Shaping a minibinder for a cyclic nucleotide-binding domain-containing protein

The surface this minibinder covered on its target, a cyclic nucleotide-binding domain-containing protein, was mostly helical. Aliphatic and aromatic side chains formed a broad nonpolar patch, with charged residues among them and a few strands alongside. Every structure and binding outcome described here came from computer prediction, and none was measured.

Target sequence: MNNFWEKVTMYHPLSAESRQAWGNIITSRTYKRHETLVAEGQVPRLVAYVVKGLFSQYYTAPNGDVVIKRFFPETFFTASMSAMLTQSPSQFTIRALENTTVLEYHFDEFKKLTMLCPDMAALYIRYLEIHWVVEKEPQEISLRYDTAKSRYTAFLEQFPALEHRLKQHEVASYLGITPTQLSRIRAEL

Starting binder, 63 residues: MTEKEKRFQKLIDLLRELREKIESGEDSGKLSEEDWDRYVKVLLEQVKAGDIDVSQFDFDMDP

Backbone model:
């Protein structure tokens, strides 16, 4: 719980009353390995903060291949945010790769808090400014990571302690390559 | 200005308006249901246009 509050208050300070109100909508839950937080085609309602464990976000390609787009280790939030906001079916699955313990809450209840508490409103607006504006502006530079080797190097930098928790085919899927190609890249490093 | 840039500018302008409203204390510094509806509409336009990869979270934060 302390790491949760430390992370969210980086956006804006919260009063004791707001922390209590948010805490009242939070539930601790453990997902078994392979259990889904969100299944593709479901209308999602939950935001989860990872206390211990690991989720992946993926979709199934028409040929049956699982295409992993994101990993959510400890201290990450995970949700199907756009589907949740538009009340539409999720276009991807979020599934536990390990037994995963979260703090989770219904997004509709969080929305109500932004309508009742000024500091909660300020927190959410700051989150949007940082992650939907500031981080999105430099996207043209990311085209330089267009090689499998460079994507692997970036993965190791972003997640320095994650690779040993994953199977080779999971890393390969995230990078958009085959396990054989991944073995070749690893041998070159 | 491209259509993608126009949609992005709409988001920037909306967030600035909401931040100023909150900081000024208008509506007691809270978000209204209308504010939420406007935000969702702007986001939906970006998602439907493909500006945002729906397989990526906008809520997944680095530590």
């Amino acid at each position: 719980m302390n790491n949760f509050w430390e992370k969210v208050t980086m956006y804006h300070p919260l009063s004791a009353e707001s922390r209590q109100a948010w805490g009242n909508i939070i539930t601790s839950r453990t997902y078994k390995r392979h259990e889904t937080l969100v299944a593709e085609g479901q209308v999602p309602r939950l935001v989860a903060y990872v206390v211990k464990g690991l989720f992946s976000q993926y979709y199934t390609a028409p040929n049956g291949d699982v295409v992993i787009k994101r990993f959510f280790p400890e201290t990450f939030f995970t949700a199907s945010m756009s589907a949740m906001l538009t009340q539409s079916p999720s276009q991807f699955t979020i599934r536990a790769l390990e037994n995963t313990t979260v703090l989770e809450y219904h997004f509709d209840e969080f929305k109500k808090l932004t309508m009742l508490c000024p500091d909660m409103a300020a927190l959410y607006i700051r989150y949007l400014e940082i992650h939907w504006v500031v981080e999105k502006e430099p996207q043209e530079i990311s085209l330089r990571y267009d090689t499998a080797k460079s994507r692997y190097t970036a993965f190791l930098e972003q997640f320095p302690a994650l690779e040993h928790r994953l199977k080779q085919h999971e890393v390969a899927s995230y990078l958009g390559i085959t396990p054989t190609q991944l073995s070749r890249i690893r041998a070159e490093l | 200005m491209t259509e993608k840039e126009k949609r992005f500018q709409k988001l920037i302008d909306l967030l600035r308006e909401l931040r100023e409203k909150i900081e000024s204390g208008e509506d007691s510094g809270k978000l209204s249901e209308e504010d939420w509806d406007r935000y969702v509409k702007v986001l939906l336009e970006q998602v439907k246009a493909g500006d945002i990869d729906v397989s990526q979270f906008d809520f997944d934060m680095d530590p």

At the start, the binder's first helix lay along target Ile125, Leu128, Trp132 and Val133. Its second helix set Trp36 and Tyr39 against target Tyr124, and its third reached target Lys69, Phe77 and Tyr127. Each variant was built on the current lead, the best design up to that point, and compared with it.

The first variant was Ser28→Gly/Leu44→Phe, and predicted affinity increased over the starting design. Loop position 28 only grazed target Pro118 before and after, while position 44, in the second helix, stayed against target Thr86. Elsewhere, binder Glu33 gained contact with target Met115, and binder Val54 with target Ser82. A ring may have covered the surface better, or glycine may have eased the loop, but neither was tested alone. Both changes were carried forward.

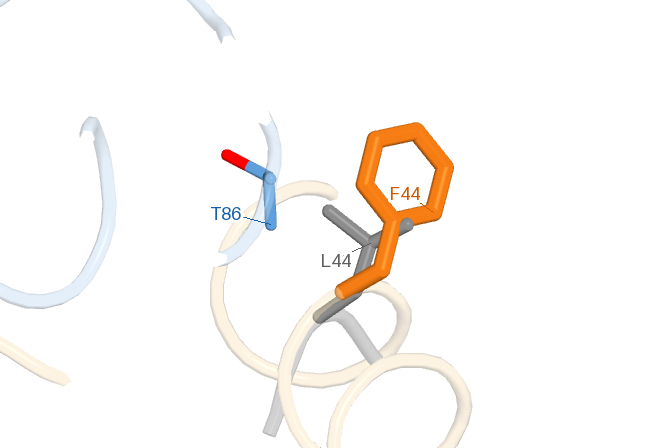
Leu44→Phe beside target Thr86, with the old side chain in gray, the new one in orange and the target in blue. Throughout, dashed lines are the polar contacts of just the one model drawn; the text follows the consensus of the predictions, so the two can differ.

With Pro63→Phe, the modelled complex was likely no different in strength from that of the current lead. Neither side chain held a lasting contact from this position at the end of the binder's tail, so the ring apparently had little to contribute. Proline stayed.

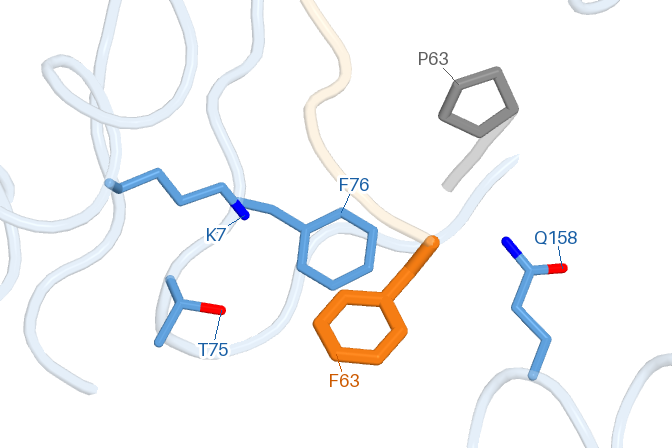
Pro63→Phe near target Lys7, Thr75, Phe76 and Gln158, with the old binder laid onto the new pose.

Asp60→Phe seemed to leave predicted affinity higher. The aspartate, in the third helix, had rested on target Phe76. Phenylalanine instead settled among target Tyr11, Trp22, Phe77, Leu123 and Tyr127 and made a backbone hydrogen bond to target Lys7. Such nonpolar surroundings plausibly suited a ring better than a carboxylate, which is costly to strip of water. This variant became the current lead.

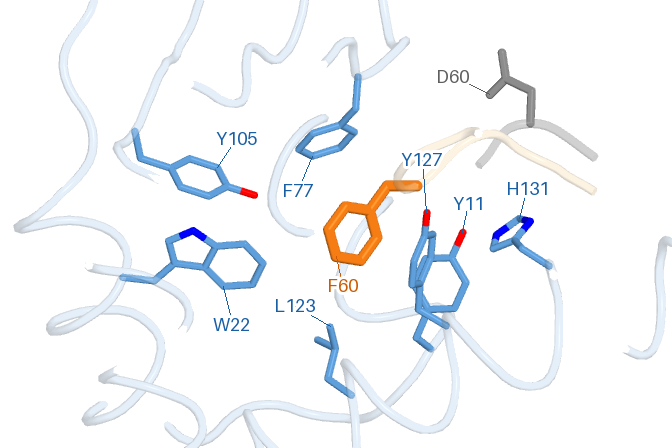
Asp60→Phe among target Tyr11, Trp22, Phe77, Leu123 and Tyr127, with the old binder laid onto the new pose.

Trp36→Asp/Phe59→Met, set against the current lead, was predicted to bind far more weakly. Binder Trp36 had contacted target Phe107, Lys111, Thr114, Met115 and Tyr124, with a hydrogen bond to Thr114. Binder Phe59, in the third helix, had lain against target Val47, Phe77, Tyr124 and Tyr127. The variant could not be placed reliably on the target and was dropped. Losing two well-embedded aromatics was the likely cause, though their shares could not be separated.

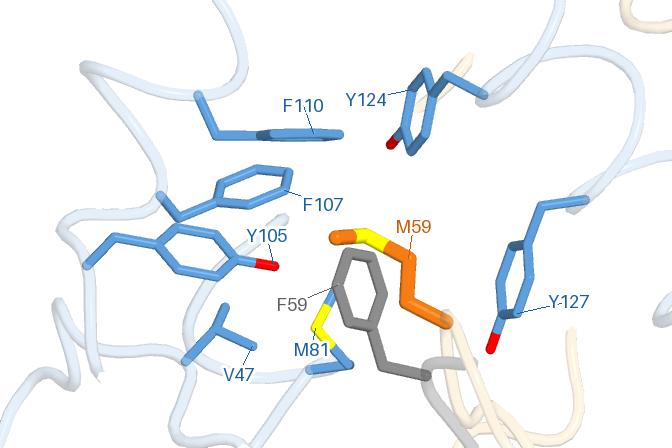
Phe59→Met with target Val47, Met81, Tyr124 and Tyr127 among the residues drawn.

Gly29→Asp/Ser55→Asp probably impaired binding, and by a large computed margin. In the loop, Asp29 leaned on target Pro118, which glycine had only brushed. In the third helix, Asp55 kept serine's contact with target Lys69 and added a salt bridge. These contacts did not explain the loss. The loop may have needed glycine's flexibility, or the new charges may have been costly to bury. Neither change was kept.

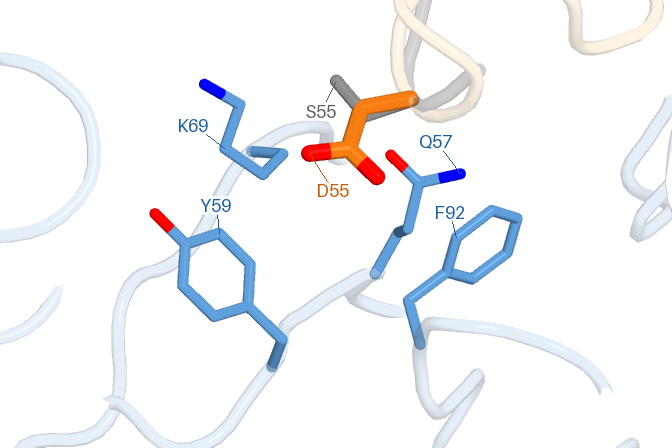
Ser55→Asp near target Gln57, Tyr59, Lys69 and Phe92.

With Leu18→Ala included, the binder was expected to fall far short of the current lead. This first-helix position still touched target Ile125, but binder Tyr39 lost its hydrogen bond to target Tyr124 and traded contact with target Leu85 for Ile125. Leucine's bulk may therefore have helped hold the neighbouring helix in place. Leu18 was retained.

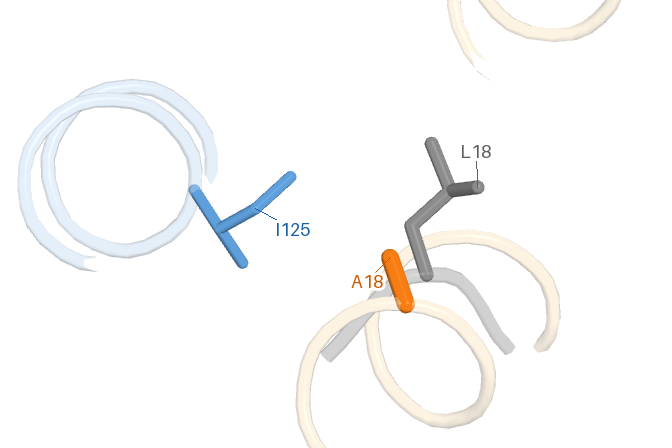
Leu18→Ala beside target Ile125.

Following Leu15→Phe, predicted affinity decreased relative to the current lead. From the first helix, leucine had met target Leu128 and Glu129, and phenylalanine reached Trp132 and Val133 as well. Touching more residues did not mean fitting better, perhaps because the rigid ring crowded a space suited to leucine. The change was set aside.

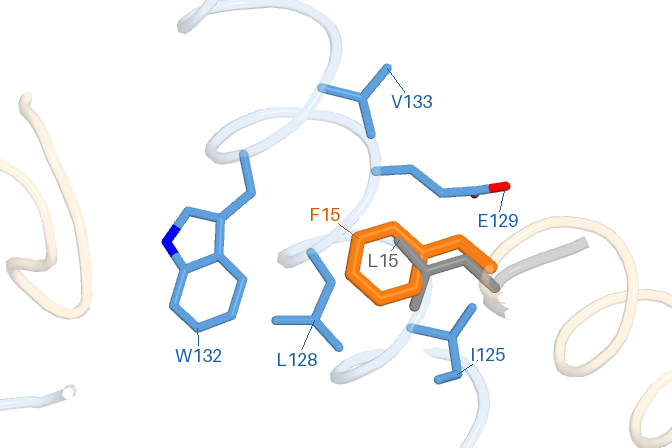
Leu15→Phe with target Ile125, Leu128, Glu129, Trp132 and Val133.

The modelled complex bearing Lys30→Tyr was likely looser than that of the current lead. The loop lysine had stretched across target Met115, Leu116 and Pro118, whereas tyrosine met only Met115. Lysine's long, flexible carbon chain can serve as a packing surface, and it apparently followed this contour better than a flat ring. Lysine stayed.

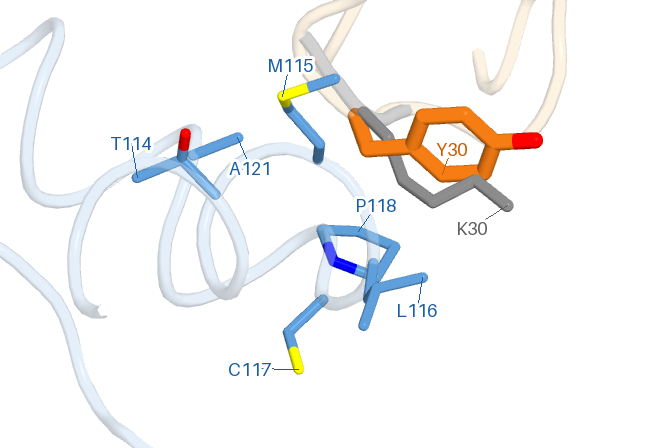
Lys30→Tyr near target Met115, Leu116 and Pro118.

Ile22→Val appeared to leave computed affinity where it was. Shorter by one carbon, this first-helix side chain gave up target Ala121 but kept Ala122 and Ile125. A compact, branched, nonpolar residue seemed to be enough, and the current lead stood.

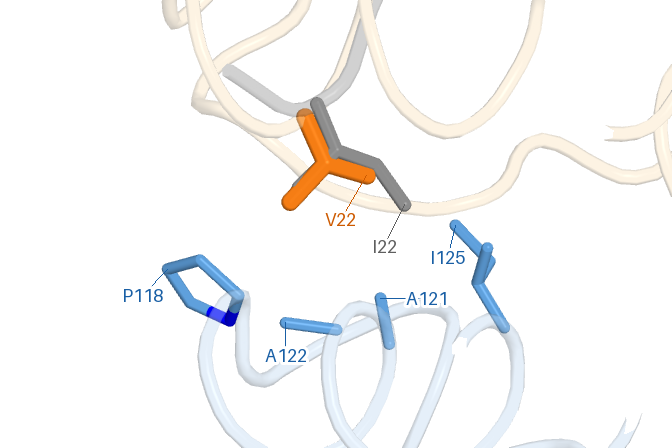
Ile22→Val facing target Pro118, Ala121, Ala122 and Ile125.

Leu11→Phe, compared with the current lead, gave stronger predicted binding. Both side chains reached from the first helix to target Trp132, whose broad indole may have favored an aromatic partner. The second helix also adjusted: binder Val40 and Phe44 took up contact with target Leu85 as binder Leu43 left it, and Phe44 added target Ser82. Phe11 was carried forward.

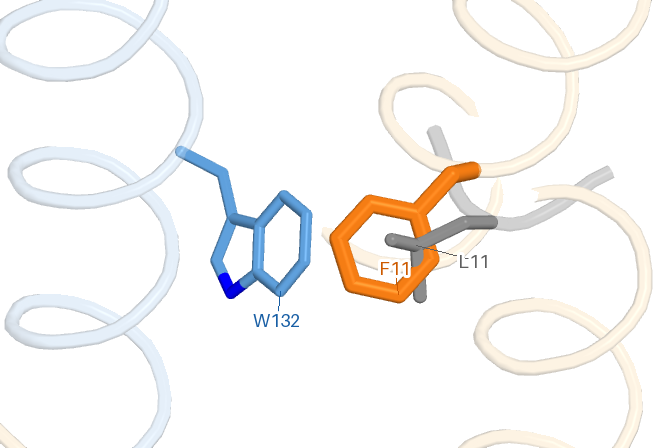
Leu11→Phe beside target Trp132.

Phe60→Leu probably made no difference to predicted binding. In the model of the current lead, binder Phe60 had left its earlier aromatic cluster and made just a backbone hydrogen bond to target Tyr127. Leucine lay against target Phe77 and Tyr127, and the tie suggested that a ring was not essential here. Phenylalanine remained.

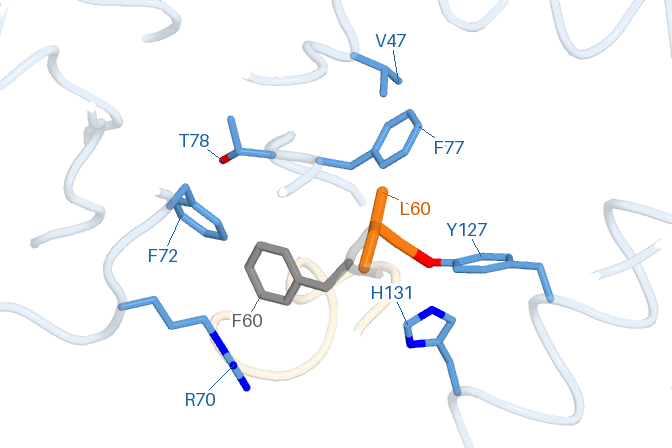
Phe60→Leu near target Phe72, Phe77, Tyr127 and His131.

Carrying Pro63→Ala, the binder was expected to track the current lead closely. The terminal proline by now rested on target Phe76, while alanine only skimmed Thr75 and Phe76, and binder Asp58 picked up target Arg70 and Phe72. With a larger and a smaller replacement both neutral, position 63 seemed to matter little. The change was not adopted.

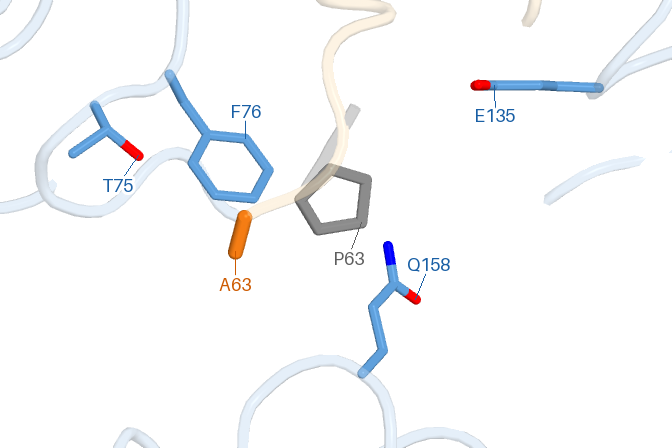
Pro63→Ala with target Thr75, Phe76, Glu135 and Gln158.

After Leu43→Asp, predicted affinity fell far below that of the current lead. This second-helix position still touched target Trp132, but now offered a charge where leucine had offered hydrocarbon. Binder Phe44 and Phe57 also lost contact with target Ser82. Burying a carboxylate against the indole was presumably costly and may have unsettled the packing nearby. Leucine was kept.

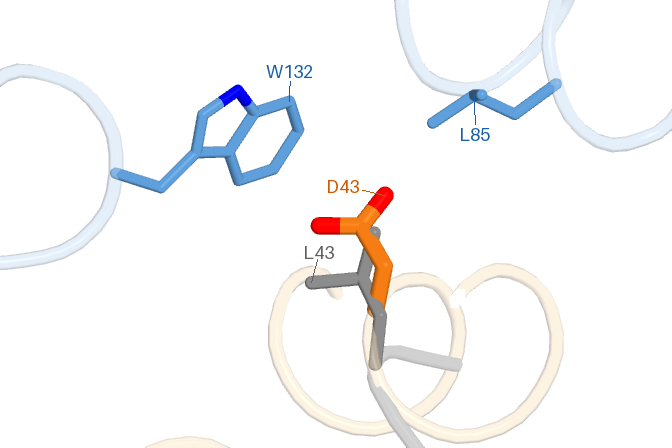
Leu43→Asp near target Leu85 and Trp132.

The modelled complex with Phe60→Ile was likely about as tight as that of the current lead. Isoleucine preserved the backbone hydrogen bond to target Tyr127 and added one to target His131. Backbone bonds need no particular side chain, which may be why another nonpolar residue served equally well. The current lead was unchanged.

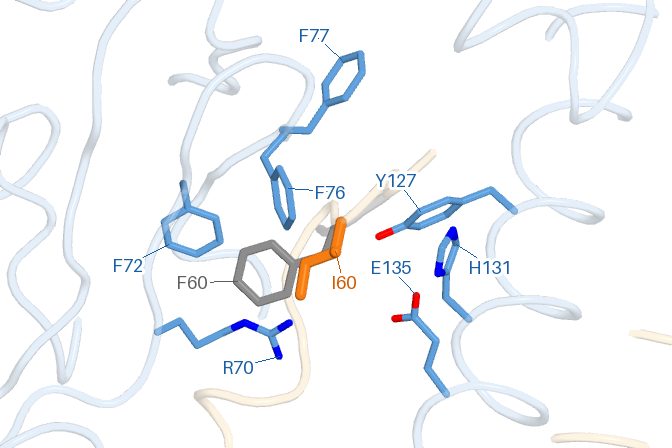
Phe60→Ile near target Phe76, Phe77, Tyr127 and His131.

Ile22→Trp seemed to leave computed affinity much lower. The binder's new tryptophan kept target Ala122 and reached His12, but lost Ala121 and Ile125. Farther off, binder Phe44 came away from target Ser82 and Leu85. A site that accepted isoleucine or valine was probably too cramped for an indole, and the variant was discarded.

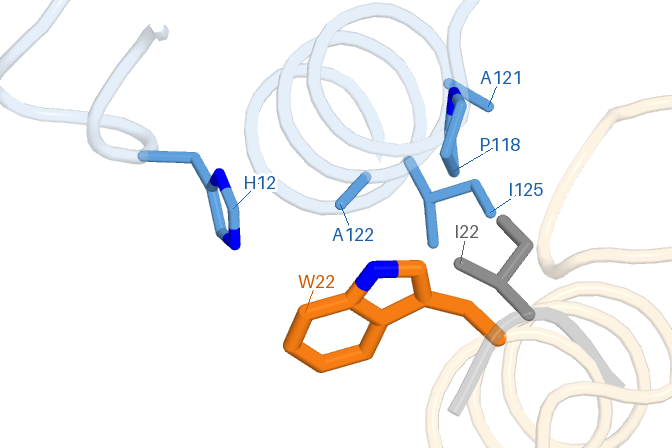
Ile22→Trp with target His12, Pro118, Ala121, Ala122 and Ile125.

Ile22→Met/Asp62→Gly, against the current lead, came out weaker in prediction. Methionine kept isoleucine's contacts with target Ala121, Ala122 and Ile125. In the binder's tail, glycine removed a negative charge close to target Glu135, but a backbone hydrogen bond to target Lys7 dwindled to a glancing touch. That lost bond, or added flexibility at either position, could have been responsible. Both changes were left behind.

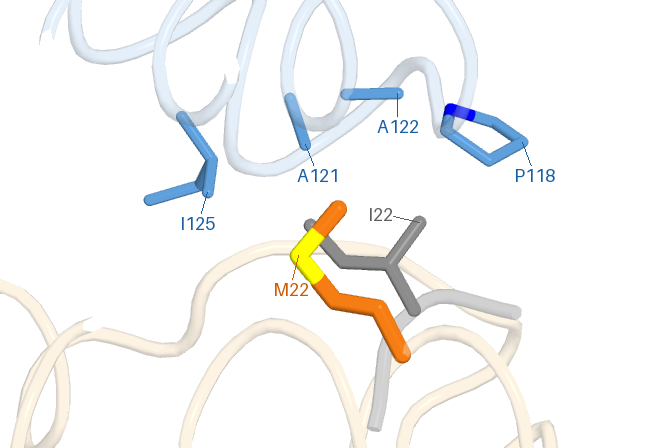
Ile22→Met facing target Pro118, Ala121, Ala122 and Ile125.

Asp53→Ser probably improved binding, as modelled. This loop aspartate had formed a salt bridge with target Lys69 in the starting design but hardly reached it in the current lead, and serine had no consistent partner. Any benefit was likely indirect: binder Val54, Phe59 and Phe60 gained contacts with target Gln91, Gln139 and Lys136 respectively, although binder Tyr39 lost target Leu85. This variant became the current lead.

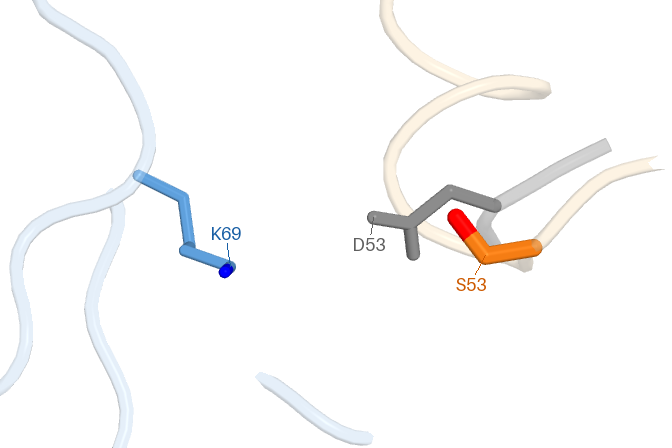
Asp53→Ser near target Lys69.

With Phe60→Leu added to this new background, the binder was expected to keep pace with the current lead. Binder Phe60 now lay against target Trp132, Lys136 and Glu140, and leucine retained only Trp132. The other contacts apparently added little, and phenylalanine stayed.

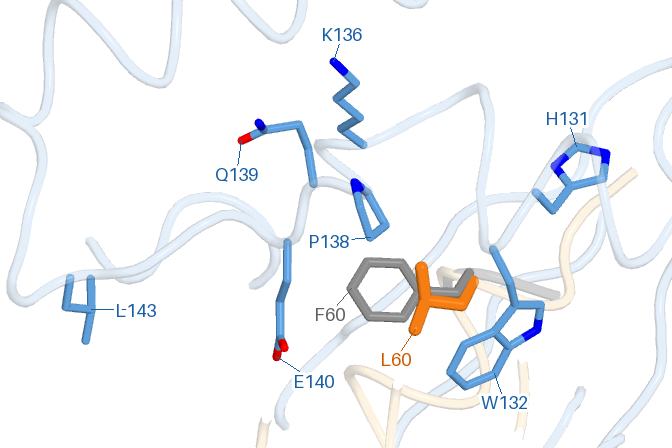
Phe60→Leu near target Trp132, Lys136, Gln139 and Glu140.

The best design overall carried Leu11→Phe/Ser28→Gly/Leu44→Phe/Asp53→Ser/Asp60→Phe. It was predicted to bind far better than the start, and its interface was modelled with confidence.

Final sequence: MTEKEKRFQKFIDLLRELREKIESGEDGGKLSEEDWDRYVKVLFEQVKAGDISVSQFDFFMDP

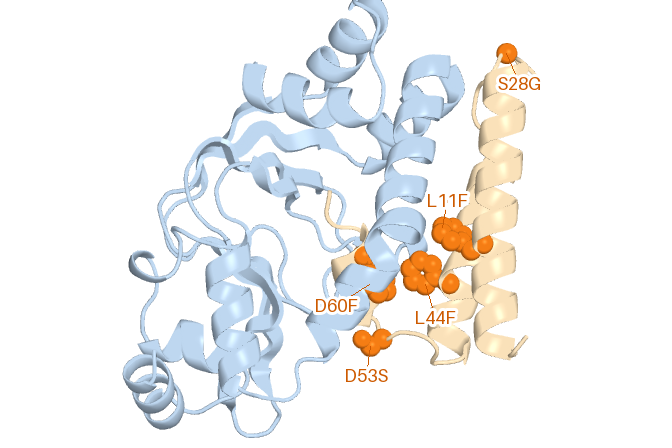
The whole final complex, with the target in pale blue, the binder in pale orange and side chains that differ from the start as orange spheres.

Taken together, the predictions favored a binder that covered the target's helical patch with nonpolar side chains of well-matched size. Around target Trp132, that meant phenylalanine at binder position 11 and leucine rather than an acid at 43. Along target Ala122, Ile125 and Leu128, it meant leucines at binder positions 15 and 18 and isoleucine or valine at 22. Binder Trp36 and Tyr39 combined aromatic packing with hydrogen bonds to target Thr114 and Tyr124, though Trp36 was changed only alongside Phe59, and Tyr39 was never varied.

Elsewhere on the binder, the predictions favored lysine over tyrosine at 30, serine over aspartate at 53, and Gly28 with Phe44 as a pair. Position 60 did well with phenylalanine, leucine or isoleucine, although its partners shifted between models, and position 63 tolerated both replacements tried. What the predictions argued against was a ring at 15 or 22, a trimmed side chain at 18, and aspartate on the contact face, since every variant that introduced one fared far worse, even when it gained a salt bridge.